The target is a DUF4406 domain-containing protein from Actinomycetes: MATRHLDHPLLDLTERPVVYICSPYSGDIAGNIRLARSFSAVAVSRGTVPLAPHLVFPQFMDDEDPLDRELAMLMNKILLERCDEIWVYQPTVSAGMKQEIQWAHSRGMVVRFFDIDFTEVTR

The starting binder is a nanobody, numbered sequentially along its chain: QVQLQESGGGLVQPGGSLRLSCAASGSIEDVYFVGWYRQPPGKQREWVATILEDGHKNYADSVKGRFAISRDNAKNTVYLQMNDLKPEDTAVYYCNALSDGGSSWGQGTQVTVSS

In silico complex, binder last:
Amino acid sequence: MATRHLDHPLLDLTERPVVYICSPYSGDIAGNIRLARSFSAVAVSRGTVPLAPHLVFPQFMDDEDPLDRELAMLMNKILLERCDEIWVYQPTVSAGMKQEIQWAHSRGMVVRFFDIDFTEVTR
Amino acid sequence: QVQLQESGGGLVQPGGSLRLSCAASGSIEDVYFVGWYRQPPGKQREWVATILEDGHKNYADSVKGRFAISRDNAKNTVYLQMNDLKPEDTAVYYCNALSDGGSSWGQGTQVTVSS
Repeated sequence: MATRHLDHPLLDLTERPVVYICSPYSGDIAGNIRLARSFSAVAVSRGTVPLAPHLVFPQFMDDEDPLDRELAMLMNKILLERCDEIWVYQPTVSAGMKQEIQWAHSRGMVVRFFDIDFTEVTR
Repeated sequence: QVQLQESGGGLVQPGGSLRLSCAASGSIEDVYFVGWYRQPPGKQREWVATILEDGHKNYADSVKGRFAISRDNAKNTVYLQMNDLKPEDTAVYYCNALSDGGSSWGQGTQVTVSS
């Protein structure tokens, strides 16, 4: 078995925060999936571990089924509670996203907003 | 930017009731949510209740069934009705609003529950 030298800067994993990717899904589903993938990739490049449940759960749950949608929101809450930060796509904030932001805010999680270019919006 | 002012705090006996008000300087329909936090003596600030833009309401487990949050959009005011108050509810209560521009906090109102 070949042993690889582990000196790559992105392989220093001891302090990477886990960040919840908060972005739209419903509506333009294909476009919103591409958005979530791009936002997650940006998060990786900035030294985090992104978690985007809306890239995962729709692969085996039906967002158009009211029971699946309610269950998916509960599952999102469970996962969000294990994250260090929430990263929000600011140009589009749905009702479901507002609920996720409220859950994060109520727990004292770091809440960060990002514009259309994935640049953090500060005020 | 929404500016917030709390009122309605005071001294009350256990089992009593108070209604807190959070008056906003602008429309609270433009924020993601408005909520209440409290800071008990010597403890960290903790979340109490929130009303979201669409009217959905969330409560901390410690206050469910005793506290009720509501909103009057015409008055730009959010209320926290606190019933069956207990000594552990003693705290400074803060109103908070969140939007894409960040958090706005009031200055707080003292609630003291003492026999």

Every structure and effect on binding described here was predicted by computation, not measured.

## Design 1

Predicted binding by the F33→Q/D54→L variant trailed far behind that of the starting nanobody, our baseline. In CDR1, F33 had rested against target I101, Q102 and H105, while D54 in CDR2 only grazed target A95. The variant could not be placed reliably. Losing the aromatic ring seems the likelier cause, though neither substitution was tested alone.

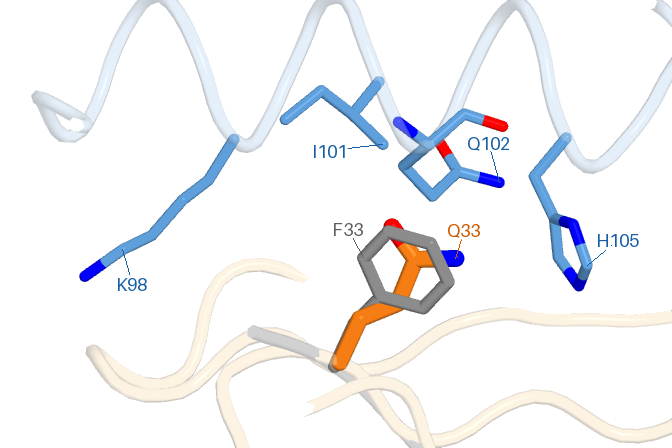
F33→Q overlaid on the earlier pose, with the old side chain gray, the new one orange, and target K98, I101, Q102 and H105 blue. Throughout, dashed lines are the polar contacts of just the one model drawn; the text follows the consensus of the predictions, so the two can differ.

## Design 2

For Y32→L, we'd expect much weaker binding than the baseline's. The CDR1 tyrosine had nestled among target V93, K98, I101 and F113, and no dependable complex emerged without it. Leucine is hydrophobic too, but probably too small to cover this patch.

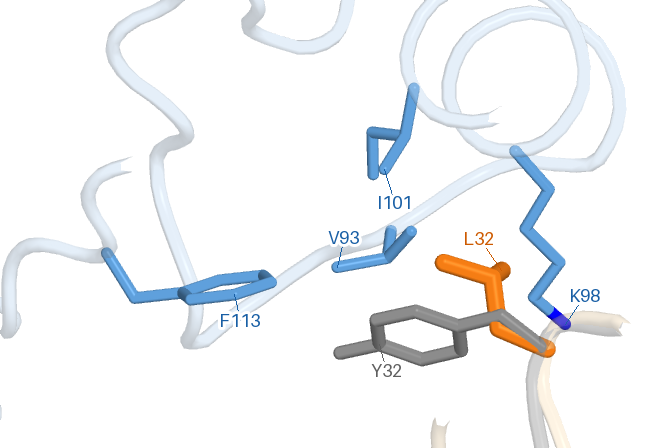
Y32→L overlaid on the earlier pose, with target V93, K98, I101 and F113.

## Design 3

With L52→Y/S103→R, modelled engagement of the target waned sharply. L52 in CDR2 had leaned on target Q99 and Q102, while S103 in CDR3 brushed target H105. The variant's placement was uncertain, and either larger side chain might have crowded the interface.

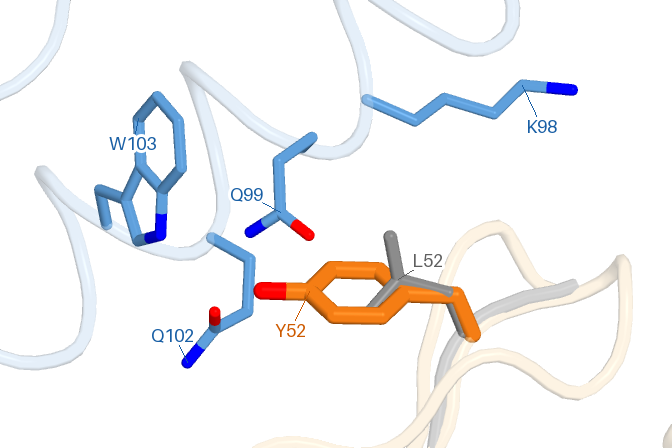
L52→Y overlaid on the earlier pose, with target K98, Q99, Q102 and W103.

## Design 4

D100→S was expected to increase binding, and it became the baseline. This CDR3 position lay against target Q90 both before and after, while the binder's L98 gained contact with target H105. Shedding the negative charge may have helped the loop settle.

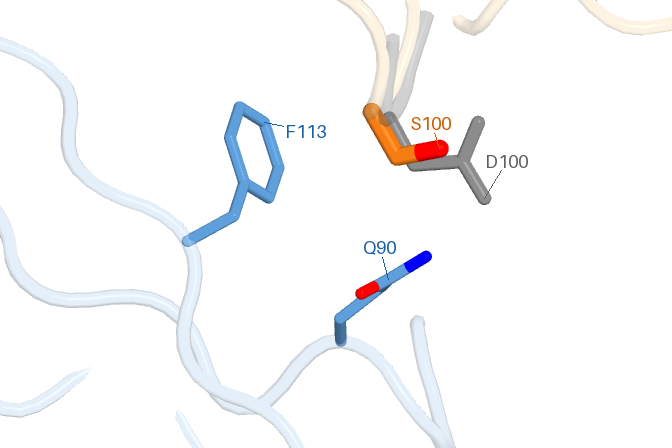
D100→S with target Q90 and F113.

## Design 5

The predicted verdict on N58→L/S103→T was much worse binding. N58 in CDR2 had hydrogen-bonded to target Q99 and Q102, which a leucine side chain cannot do. No convincing binding mode remained, although the change at peripheral S103 may share the blame.

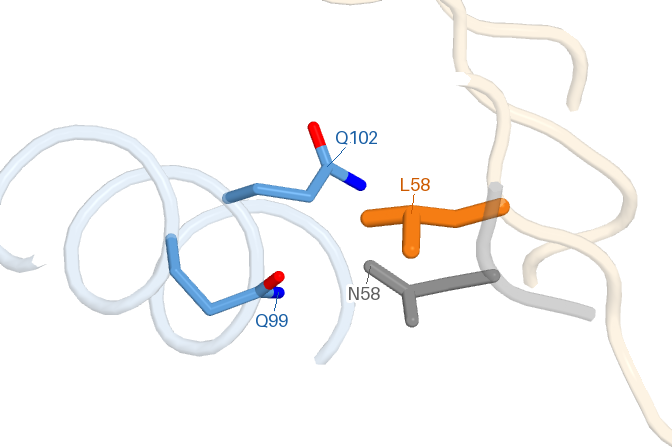
N58→L with target Q99 and Q102.

## Design 6

Computed binding by N58→T alone fell far short of the baseline's, again without a reliable placement. Threonine is polar, but probably lacks the reach and geometry of asparagine's amide for pairing with the target's glutamines.

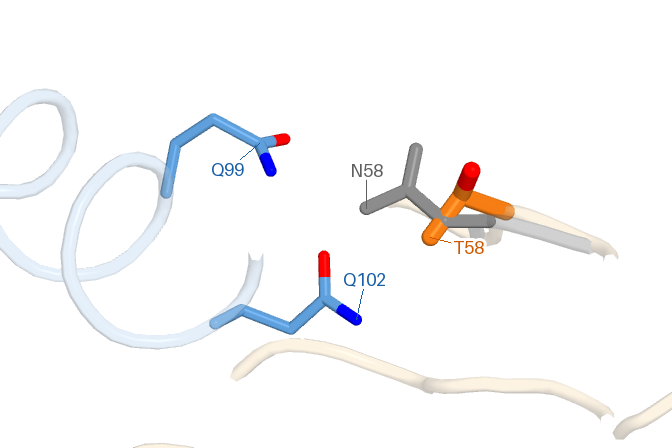
N58→T overlaid on the earlier pose, with target Q99 and Q102.

## Design 7

For N96→D, we'd expect far weaker binding. N96 in CDR3 had touched and hydrogen-bonded to target H105, and the variant found no trustworthy fit. Aspartate has nearly the same shape, so the added charge or lost hydrogen-bond donor was probably responsible.

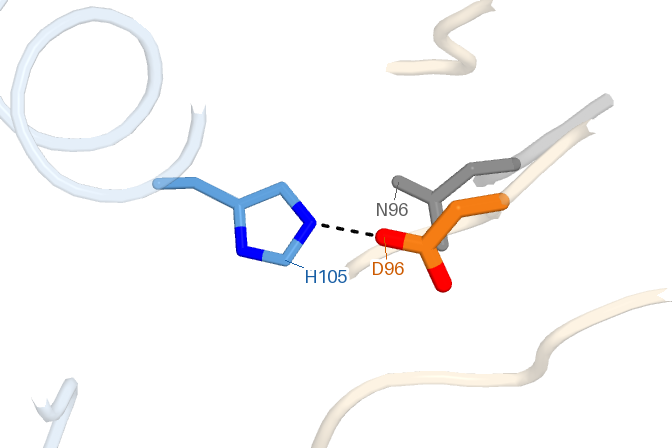
N96→D with target H105.

## Design 8

With Y32→W/S100→R, predicted engagement intensified, and both substitutions entered the baseline. W32 covered the same target patch as tyrosine, with a broader ring system. R100 hydrogen-bonded to the backbone of target Q90, and the backbones of binder residues 99 and 100 bonded to target R123.

The binder's L98 eased away from target H105, and N58 fitted less closely against target Q102. Either substitution could have outweighed those losses.

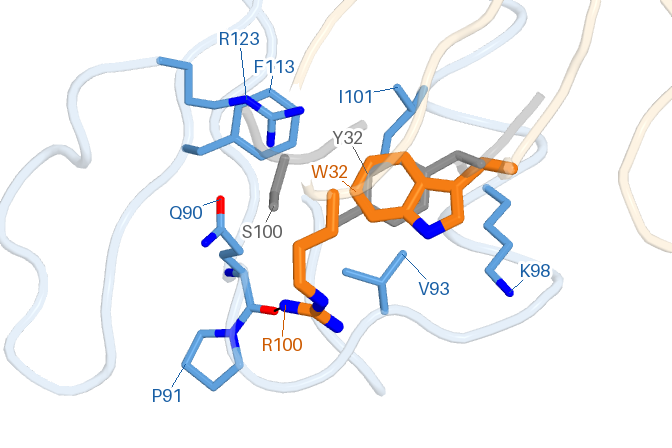
Y32→W/S100→R with target Q90, P91, V93, K98, I101, F113 and R123.

## Design 9

L98→M was expected to increase binding and was carried forward. The CDR3 leucine had only skimmed target I101 and R123, whereas methionine settled against I101 and H105, probably helped by its longer, flexible side chain.

Nearby, the binder's R100 drew closer to target Q90, and G101 gained a backbone hydrogen bond to it. Binder L52 lost contact with target Q102, and binder S99 lost its bond to target R123.

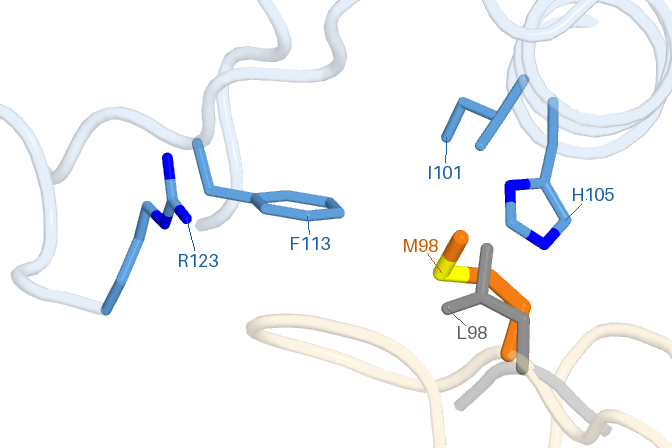
L98→M with target I101, H105, F113 and R123.

## Design 10

For F33→V, the computed verdict was much worse binding, with no credible complex. Valine keeps the hydrophobic character but probably cannot span target I101, Q102 and H105 as the ring did. That reading also fits the earlier glutamine variant.

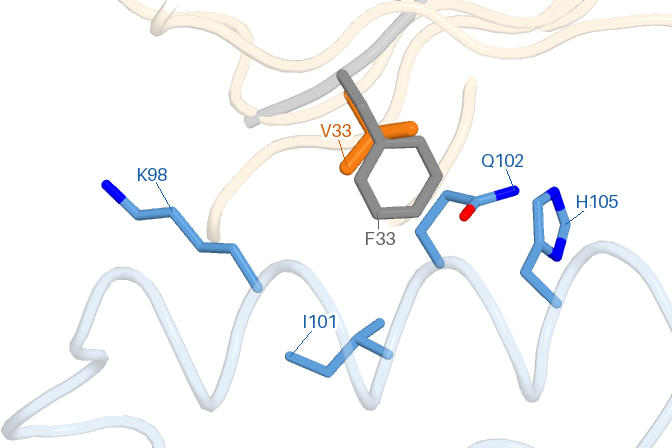
F33→V overlaid on the earlier pose, with target K98, I101, Q102 and H105.

## Design 11

Predicted binding by T50→Q trailed the baseline's. Like threonine, glutamine at this CDR2 position touched and hydrogen-bonded to target Q102, but the binder's N58 lost its bond to target Q99. The longer side chain may have disturbed its neighbors, though the contacts offer no firm explanation.

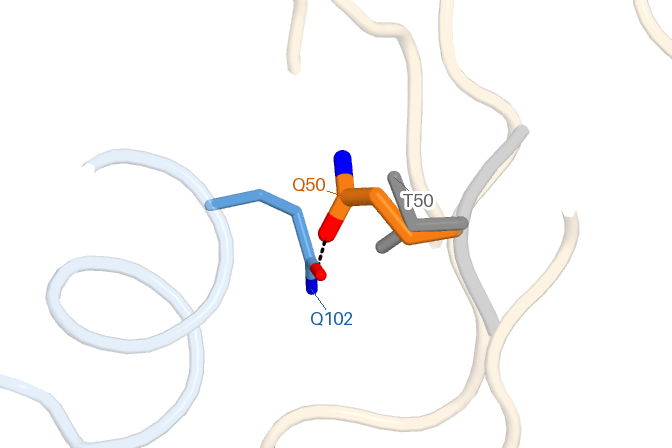
T50→Q with target Q102.

## Design 12

For L52→M/E53→D, we'd expect stronger binding, and this pair of CDR2 substitutions joined the baseline. Leucine had lain against target K98 and Q99, whereas methionine lay against K98 and Q102. The shorter aspartate kept the salt bridge to target K98 but gave up glutamate's snug fit against it.

The credit cannot be assigned to either substitution. The binder's N58 lost its bond to target Q99 here too, suggesting that bond was dispensable.

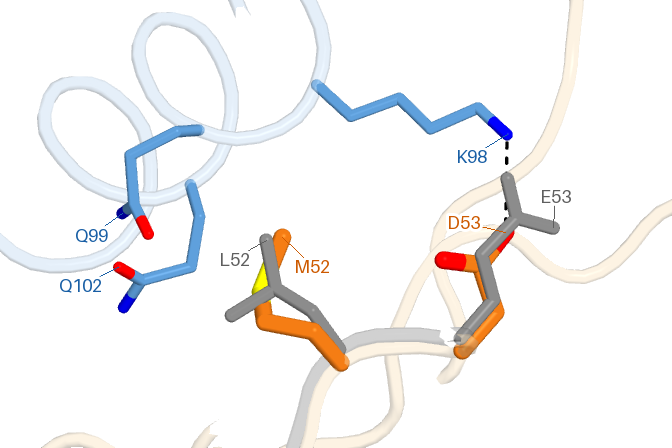
L52→M/E53→D with target K98, Q99 and Q102.

## Design 13

With S103→I, modelled engagement waned. Both side chains only grazed target H105 and R123, so the extra bulk may instead have shifted CDR3. Binder N96 loosened against target H105, M98 left target F113, and G101 lost its bond to target Q90. A new hydrogen bond from framework Y37 to the target's H105 backbone evidently did not compensate.

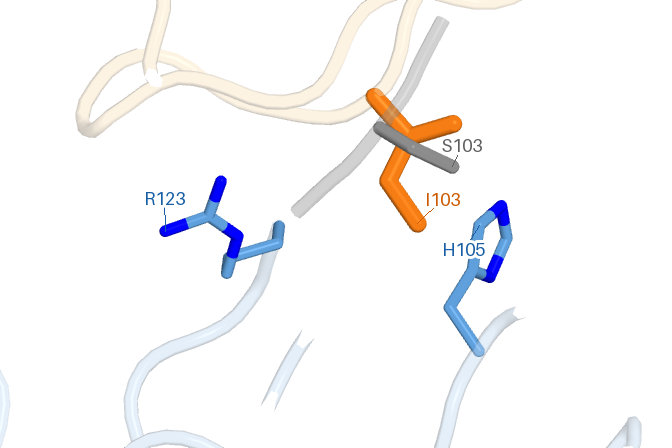
S103→I with target H105 and R123.

## Design 14

R100→E was expected to decrease binding. Arginine's contacts with target Q90 disappeared, and glutamate offered only a backbone hydrogen bond to target R123. Binder N58 regained its bond to target Q99, but G101 lost its bond to target Q90, and M98 withdrew from target I101 and F113. Together with the gain from replacing D100, this suggests that acids suit the position poorly.

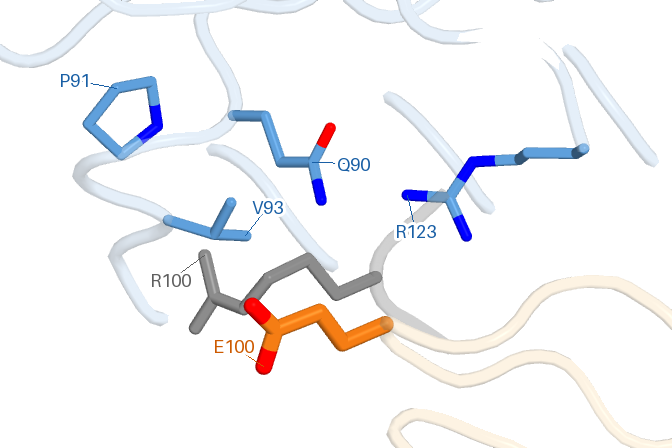
R100→E with target Q90, P91, V93 and R123.

## Design 15

The predicted verdict on F33→Y/R100→Q was much worse binding. Y33 stayed against target I101 and Q102 but hydrogen-bonded to H105 instead of resting on it, while the binder's N96 lost its hold on that histidine. Q100 traded arginine's contacts with target Q90 for a backbone bond to target R123, and binder M98 left target I101. Both substitutions may have contributed.

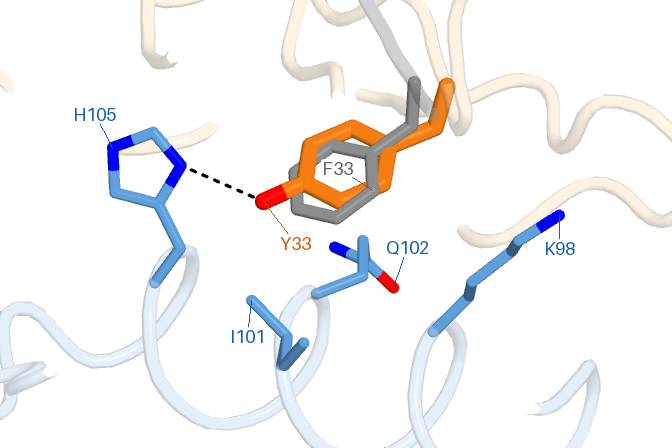
F33→Y with target K98, I101, Q102 and H105.

## Design 16

Computed binding by D53→N/S103→F lagged far behind the baseline's, and the variant's placement was unreliable. Neutral asparagine cannot form the salt bridge to target K98, and phenylalanine added bulk beside target H105 and R123, where isoleucine had already fared poorly. Either could explain the drop.

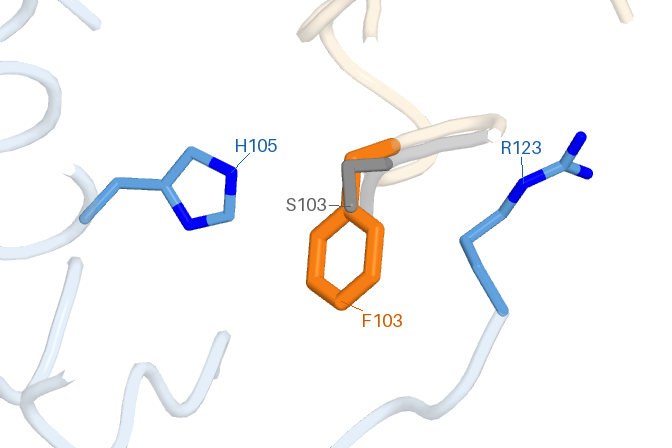
S103→F with target H105 and R123.

## Design 17

For F33→Y/S104→T, we'd expect weaker binding than the baseline's. Y33 touched target I101 and Q102 but not H105, and T104 in CDR3 lost serine's faint contact with target R123. Binder Y37 and W105 gained contacts with target H105, and N58 bonded to target Q99.

However, the binder's N96 again lost its grip on target H105. That happened in both Y33 variants, hinting that the added hydroxyl disrupts this spot, though it was never tested alone.

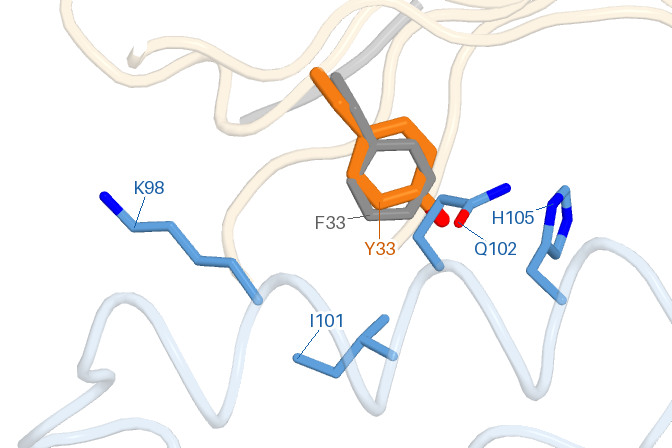
F33→Y with target K98, I101, Q102 and H105.

## What this target wants

The best overall was design 12, which carried Y32→W/L52→M/E53→D/L98→M/D100→R. It had a confidently modelled interface and far better predicted binding than the start.

Its sequence was: QVQLQESGGGLVQPGGSLRLSCAASGSIEDVWFVGWYRQPPGKQREWVATIMDDGHKNYADSVKGRFAISRDNAKNTVYLQMNDLKPEDTAVYYCNAMSRGGSSWGQGTQVTVSS

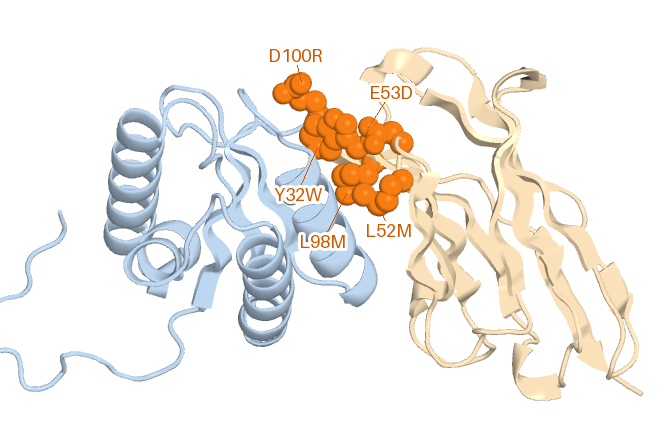
The final complex, with the target pale blue, the binder pale orange, and side chains that differ from the start as orange spheres.

The predictions favor aromatic coverage from CDR1: a large ring at binder position 32 over target V93, K98, I101 and F113, and phenylalanine at 33 against target I101, Q102 and H105. A flexible methionine at binder position 98 adds contact with the same patch.

They also favor compact, neutral hydrogen-bonding partners, with binder T50 and N58 meeting target Q102 and binder N96 meeting target H105. Framework Y37 and W47, never varied, complete the surface around target H105 and S106. In CDR2, methionine at 52 paired with an acid at 53 suits target K98. In CDR3, arginine at 100 engages target Q90, while the backbones of G101 and G102 bond to target Q90 and R123, respectively.

On the binder, the predictions argue against smaller side chains at 32 or 33, a longer one at 50, replacing N58, acids at 96 or 100, and bulk at 103. Tyrosine at 33 or 52 and a neutral residue at 53 also look unfavorable, though these appeared only alongside other substitutions.